User: What is the starting design, and how does it sit on its target?

Reply: It is a nanobody, and the target is a nuclear transport factor 2 family protein from Empedobacter falsenii.

Target sequence: MQQAHSIGDKDLTVVDKYIAPEYIQHNPNVADGSEAFKKAAEGWFKGAPKTKIDVQHIAAEGDLVFLHIKNINPDGSLKSTTDIFRLKDGKIVEHWDVHQDVPKESANLHTMF

Starting nanobody: EVQLVESGGGLVQPGGSLRLSCTASGMDFISDIVGWYRQAPGNQRELAATIFLFDIEKYADSVKGRFTISRDKNTVYLQMNSLKPEDTAVYYCHLLRPLGRRTSRQYWGQGTQVTVSS

In silico complex, binder last:
């Protein structure tokens, strides 16, 4: 399992390695706990291609870790995702996320990444 | 107190390979942010590679495709292939450890010299 370190690989046993059972979820589409996370992830991984997570920026403040991710929707279009994780004793105990689809046109000359 | 010990540096010809190791006393790296910074003479210390949550990897553009970061238990590795003279630097292991509300700590190793010279 050293090579299986992406959620996109459908190796859900890795969730127990990183996610605490008392995991608190703030995404309204996902229930609390590592078992709820596993259940929600089953649907998301069923048809998804295996991909590396493309982290653009990372920061930490206290026990929080912030990830800015260049993400891909099922239809192949781009999405900007920010994940926020709280850590305790080497495991994730809390999660927030924010998503914004990348529009076809922009008011400026820069990417969302 | 956490101590980071690097090893694996040395002298190598251009195109060669080296593998750096960094071991932390009594720690598990699974959720911590750990990586490698490098500093050439006269330059600022810069990120080379970092590995964090879910073993997600991030690399400086100058090393992408040539360097690979990995970790196992309390040891982080940097496999450096296709080395160039521009990679000559002291390489430092860096650990950012979130500890509690508004509390995090940074730890640095003493550094290991990598010299790429014909």
């Amino acid at each position: 399992m050293q090579q299986a370190h992406s959620i996109g690989d459908k190796d859900l046993t890795v969730v127990d390695k990183y996610i605490a059972p008392e995991y608190i979820q703030h995404n309204p589409n996902v229930a609390d706990g590592s078992e709820a996370f596993k259940k929600a992830a089953e649907g998301w991984f069923k048809g998804a291609p295996k991909t590396k997570i493309d982290v653009q920026h990372i920061a930490a403040e206290g026990d929080l870790v912030f990830l800015h991710i260049k993400n891909i929707n099922p239809d192949g279009s781009l999405k900007s995702t920010t994940d926020i994780f709280r850590l305790k004793d080497g495991k994730i105990v809390e999660h927030w996320d924010v998503h914004q689809d990348v529009p076809k046109e922009s008011a400026n000359l820069h990417t969302m990444f | 107190e956490v101590q980071l010990v690097e090893s694996g540096g040395g002298l190598v010809q251009p195109g060669g390979s080296l593998r750096l190791s960094c071991t932390a006393s009594g720690m598990d790296f699974i959720s911590d942010i750990v990586g490698w910074y490098r500093q050439a003479p006269g330059n600022q210390r810069e990120l080379a590679a970092t590995i964090f949550l879910f073993d997600i990897e991030k690399y400086a553009d100058s090393v992408k495709g040539r360097f690979t970061i990995s970790r196992d238990k309390n040891t982080v590795y940097l496999q450096m292939n296709s080395l160039k003279p521009e990679d000559t630097a002291v390489y430092y292991c860096h650990l950012l450890r979130p500890l509690g509300r508004r509390t995090s700590r940074q730890y640095w190793g003493q550094g290991t010299q990598v010299t790429v010279s014909s």

All structures and binding outcomes here are computed, not measured. The starting design has no reliably predicted placement on the target. Residues are numbered sequentially along each chain, not by an antibody scheme, and every substitution is in the nanobody.

User: Does G100H, in CDR3, impair binding?

Reply: No, predicted binding is left intact. His100 hydrogen-bonds to target Asp63 and rests against Lys88, but these contacts bring no clear advantage. The starting design remains the baseline.

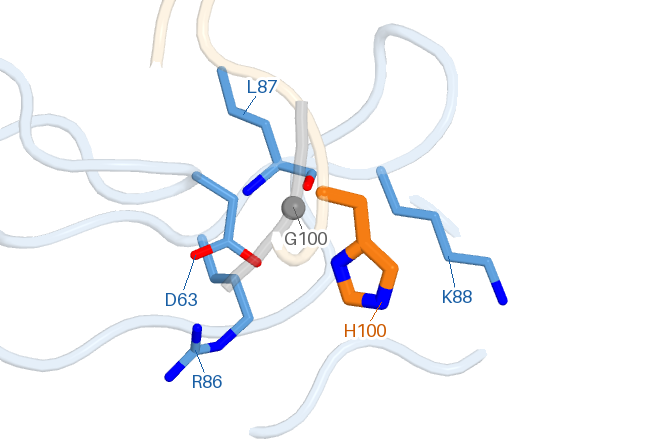
G100H near target Asp63, Arg86, Leu87 and Lys88, with the old side chain gray, the new one orange and target residues blue. Each close-up shows one of several predicted models, with close polar atoms joined by dashes; the discussion ignores those that don't recur across predictions.

User: Does the T103R candidate bind more tightly than the baseline?

Reply: No, it is predicted to bind about as tightly. Arg103, in CDR3, only grazes target Gly62 and Asp63, forming no salt bridge with the aspartate. Thr103 stays.

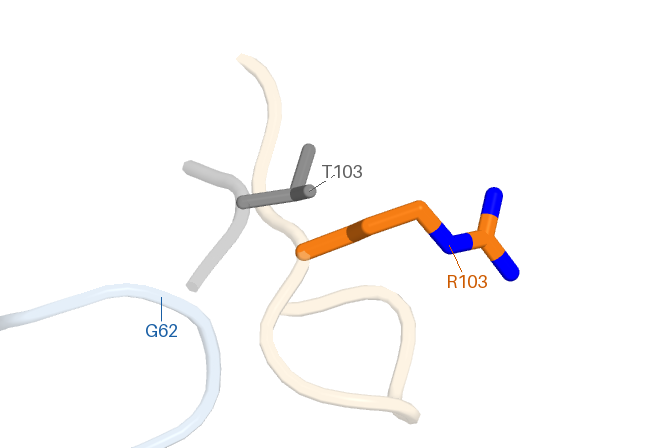
T103R beside target Gly62.

User: How does R102G in the same loop rate: helps, hurts or neutral?

Reply: It helps, by prediction, and becomes the baseline. The design now has a defined placement, with the backbone of Gly102 hydrogen-bonding to target Asp63. Glycine has no side chain and adopts backbone angles that other residues resist, which may let CDR3 settle against this target loop.

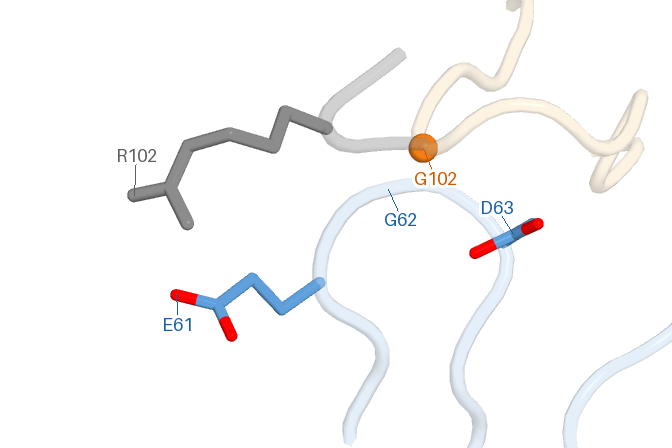
R102G with target Glu61, Gly62 and Asp63.

User: Is binding impaired by I30R, in CDR1?

Reply: No, it is expected to hold steady. Ile30 only brushes target Tyr18 and Gly90, and Arg30 finds no lasting partner. The nanobody shifts, parting its Ser31 from target Leu87 and its Phe52 from target Val65 and Leu67. The contacts don't explain why this costs so little. Ile30 is kept.

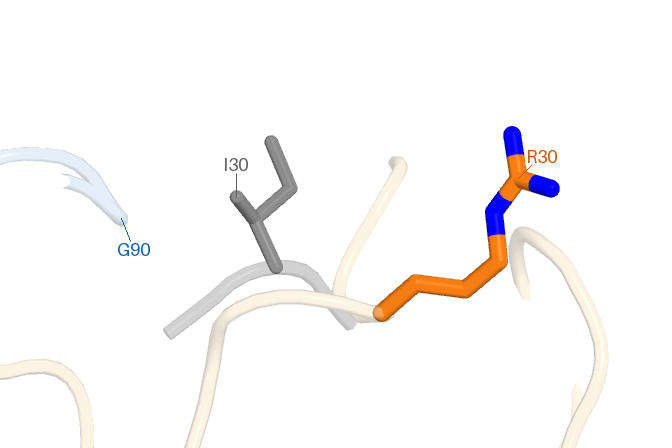
I30R near target Gly90.

User: Would G102H bind more tightly than the baseline?

Reply: No, less tightly, according to the prediction. Gly102 offers a backbone hydrogen bond to target Asp63, whereas with histidine the complex has no dependable arrangement. The ring may crowd the loop or restrict its shape, so glycine stays.

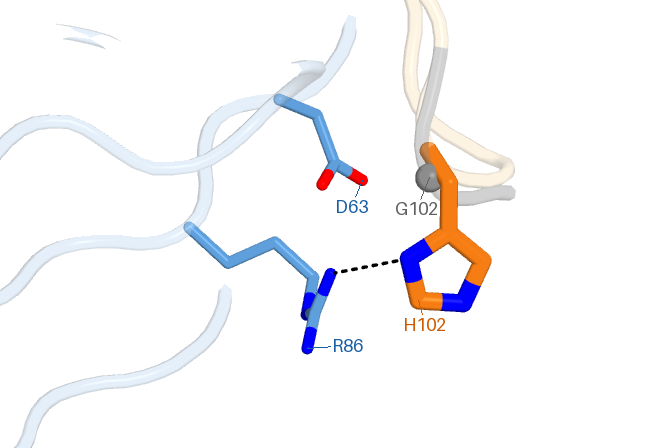
G102H with target Asp63 and Arg86.

User: How would you rate L53V, in CDR2?

Reply: Neutral in the model. Leu53 lies against target Tyr18 and Ile92, while the shorter valine meets Val65 as the nanobody repositions. Nanobody Phe52 and Ile56 pick up target Ala59 and Ile58 respectively, and its Gly100 gains a backbone bond with target Leu87. Meanwhile, nanobody Ser31 loses target Leu87, and its Ile33 and Phe52 lose target Val65. The trade seems even, and Leu53 remains.

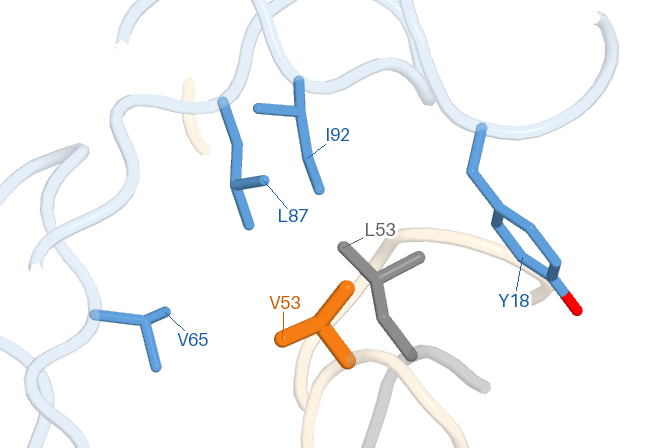
L53V among target Tyr18, Val65, Leu87 and Ile92.

User: Does G102F impair binding?

Reply: Yes, predicted binding is impaired. With phenylalanine replacing the glycine that bonds to target Asp63, the nanobody's position becomes uncertain. A nonpolar ring fares poorly just as a polar one does, pointing to size or backbone freedom. The baseline is unchanged.

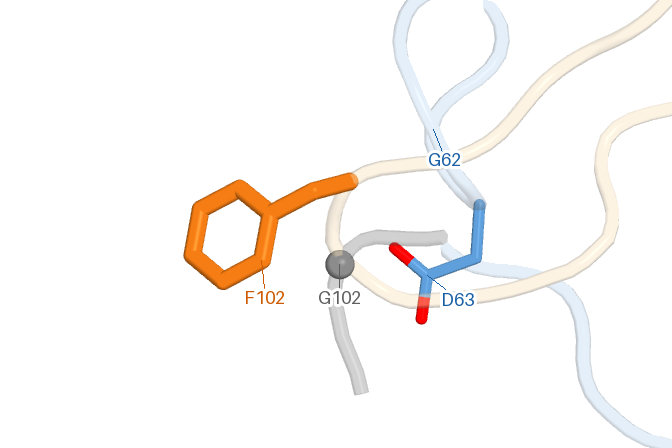
G102F beside target Gly62 and Asp63.

User: Does I33Y, in CDR1, give tighter binding than the baseline?

Reply: No, binding is computed to be weaker. Ile33 sits on target Ile58 and Val65, part of a hydrophobic strand surface. Tyr33 keeps Val65 and reaches Ala60 and Leu87, but leaves Ile58, and the nanobody moves. Its Ser31 trades target Leu87 for a hydrogen bond to the Gly90 backbone, its Phe54 gains target Phe85, and its Phe52 loses target Val65 and Leu67. The ring is probably too bulky to preserve the fit, and it is not adopted.

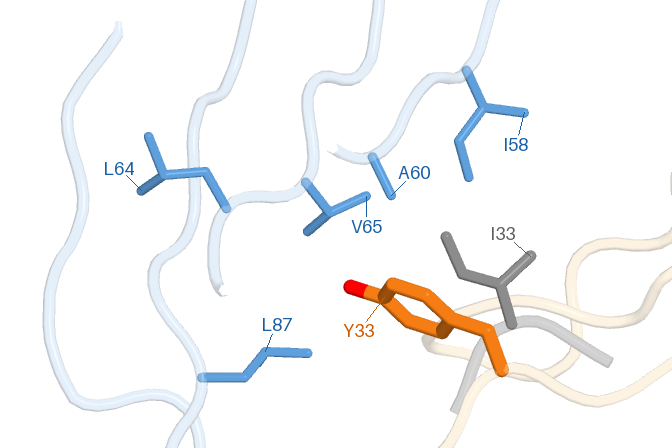
I33Y with target Ile58, Ala60, Val65 and Leu87.

User: Is G102K helpful, harmful or neutral?

Reply: Harmful, the prediction says. Lysine could in principle pair with target Asp63, but the well-defined complex seen with Gly102 and its backbone bond is lost. Glycine stays, having outdone arginine, histidine, phenylalanine and lysine, plausibly because this spot needs little bulk or a flexible backbone.

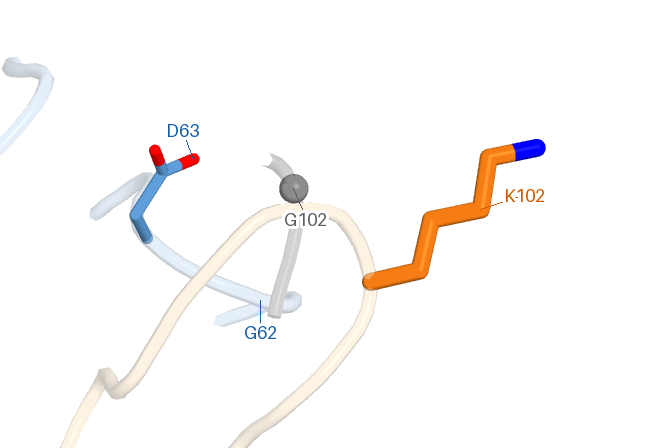
G102K next to target Gly62 and Asp63.

User: Does K58Y, in CDR2, impair binding?

Reply: No, it improves predicted binding and joins the baseline. Lys58 merely skims target Gln56, His57 and Ile58, whereas Tyr58 lies firmly against Val55, Gln56 and Ile58. A broad ring likely covers this partly hydrophobic stretch better than a flexible, charged chain. Nanobody Ile56 moves from target Val55 to Leu67, while its Phe52 gives up target Leu67 and its Ser31 gives up target Leu87.

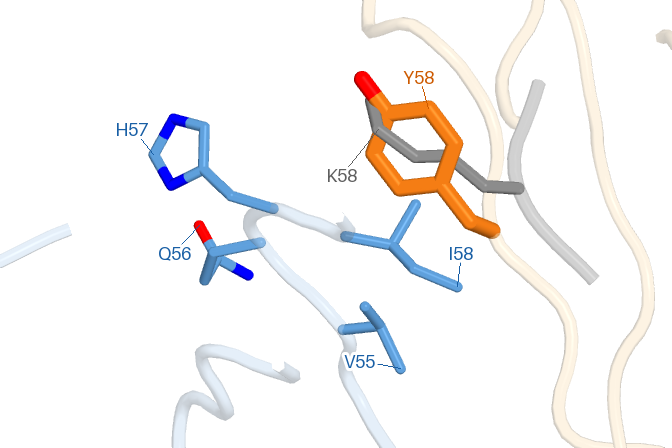
K58Y along target Val55, Gln56, His57 and Ile58.

User: Does the I33L candidate bind more tightly than this baseline?

Reply: Yes, it is modelled as tighter and is carried forward. In the current baseline Ile33 contacts target Val65, and Leu33 spans both Ile58 and Val65. Nanobody Gly100 also gains a backbone bond with target Leu87, though its Ser104 loses packing against target Gly62. Leucine is the same size as isoleucine but branches farther out, which may suit this surface without tyrosine's bulk.

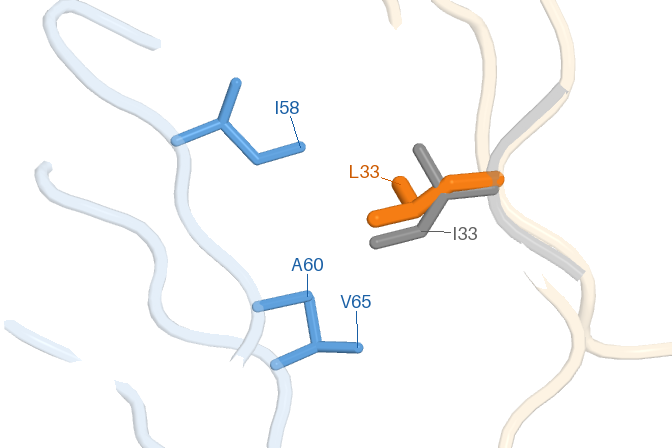
I33L with target Ile58, Ala60 and Val65.

User: What is the rating for S31G, in CDR1?

Reply: Neutral, as computed. Ser31 rests against target Gly90, and Gly31 instead makes a hydrogen bond with it, backbone to backbone. One modest contact appears to replace another, so serine is retained.

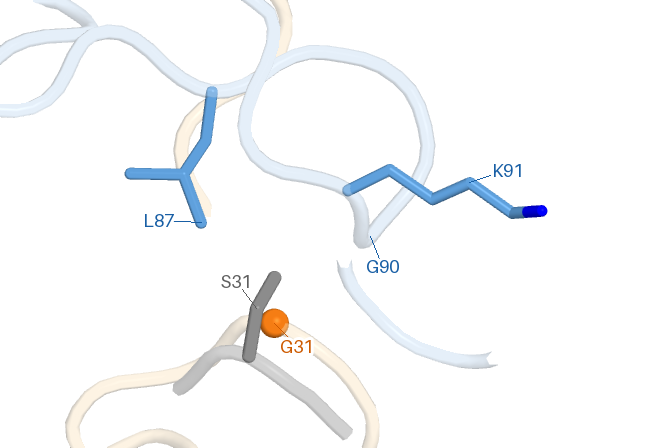
S31G near target Leu87, Gly90 and Lys91.

User: Does binding suffer with P98F, in CDR3?

Reply: No, predicted binding is about the same. Pro98 touches target Asp63 and Leu87. Phe98 keeps those, adds Ala60 and Val65, and forms a backbone bond with Asp89. However, nanobody Ile30, Leu33 and Leu96 lose target Gly90, Val65 and Ala60 respectively. The ring seems largely to take over surface that its neighbors already cover. Proline stays.

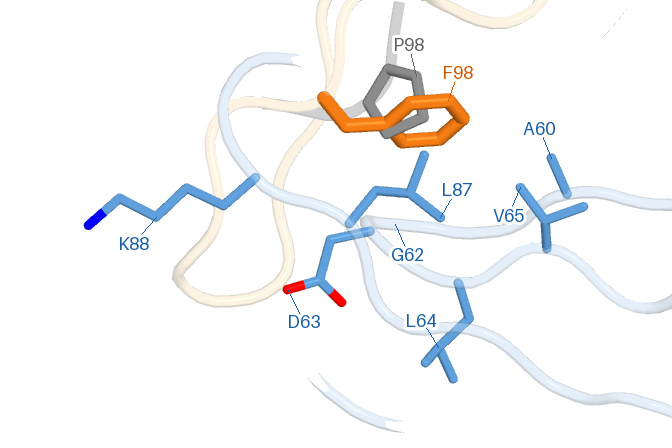
P98F among target Ala60, Asp63, Val65 and Leu87.

User: On the present baseline, does T103R bind more tightly?

Reply: No, just about as tightly in the prediction. Threonine and arginine both make only glancing contact with target Gly62 and Asp63. Nanobody Ser104 regains its packing against target Gly62, to no evident benefit, and Thr103 is kept.

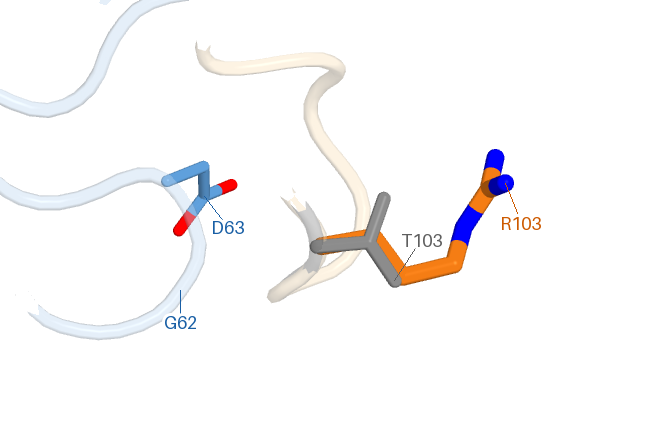
T103R beside target Gly62 and Asp63.

User: Does S104N, also in CDR3, help, hurt or make no difference?

Reply: It makes little predicted difference. Ser104 hydrogen-bonds to the backbone of target Gly62, and Asn104 preserves that bond while leaning on the same residue. Either small polar side chain appears adequate, so the baseline stands.

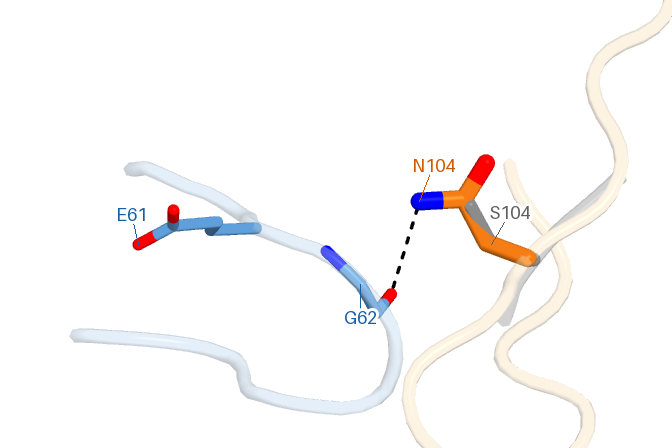
S104N with target Glu61 and Gly62.

User: Does L53V impair binding in this background?

Reply: No, modelled binding is preserved. Leu53 contacts target Ile92, whereas Val53 contacts Tyr18, and nanobody Ser31 gains a hydrogen bond to the target Gly90 backbone. Both aliphatic residues find a hydrophobic partner, which may explain the tie. Leucine remains.

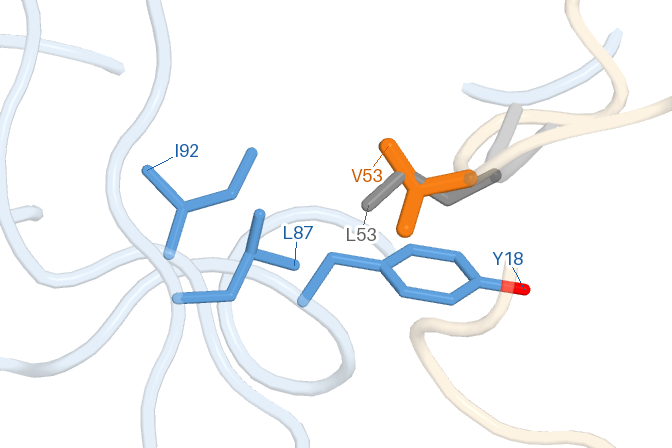
L53V with target Tyr18, Leu87 and Ile92.

User: Does I30D bind more tightly than the baseline?

Reply: No, its expected affinity is similar. Ile30 lies against target Gly90, while Asp30 only brushes Lys17, Tyr18 and Gly90, without forming a salt bridge. Nanobody Ser31 gains a hydrogen bond to the target Gly90 backbone. Tolerance of either charge suggests that position 30 is peripheral, and Ile30 stays.

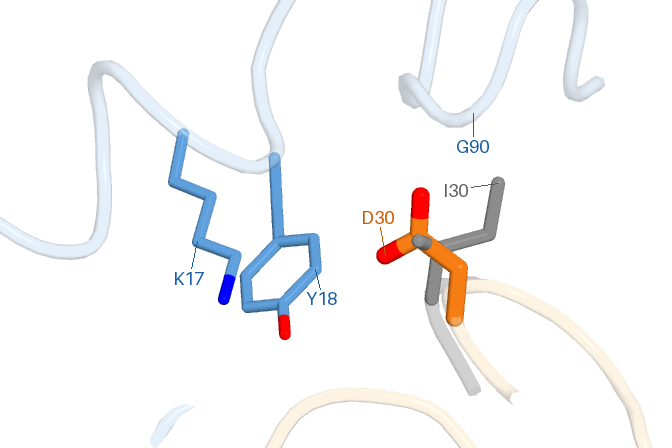
I30D near target Lys17, Tyr18 and Gly90.

User: Which design is best overall?

Reply: The one carrying I33L/K58Y/R102G. Its predicted binding is far better than that of the starting design, and its interface is modelled with confidence.

Final nanobody: EVQLVESGGGLVQPGGSLRLSCTASGMDFISDLVGWYRQAPGNQRELAATIFLFDIEYYADSVKGRFTISRDKNTVYLQMNSLKPEDTAVYYCHLLRPLGRGTSRQYWGQGTQVTVSS

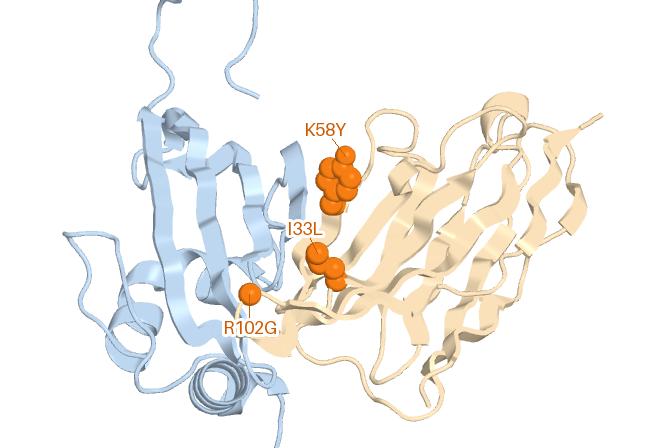
The whole final complex, with the target pale blue, the nanobody pale orange and side chains that differ from the start as orange spheres.

User: What does this target want from a binder?

Reply: The predictions favor well-fitted hydrophobic side chains over the target's strands: leucine at nanobody position 33 for target Ile58 and Val65, and tyrosine at position 58 for target Val55 through Ile58. Around them, nanobody Phe52 covers target Val65 and Leu87, Ile56 meets target Ile53 and Leu67, and Phe54 reaches target Val14, Tyr18, Ile19 and Phe45. Nanobody Glu57 adds a salt bridge to target Lys52. Those four supporting positions are not varied, so their importance is inferred from contacts alone.

In CDR3, the predictions favor glycine at position 102 and hydrogen bonds involving backbone: nanobody Gly100 to target Leu87, Arg101 and Gly102 to target Asp63, and Ser104 to target Gly62. Nanobody positions 30, 31, 53, 98, 103 and 104 accept the alternatives tried without clear gain. The predictions disfavor large side chains at position 102, whatever their charge, and tyrosine's bulk at position 33, and they give little reward for new contacts that displace existing ones.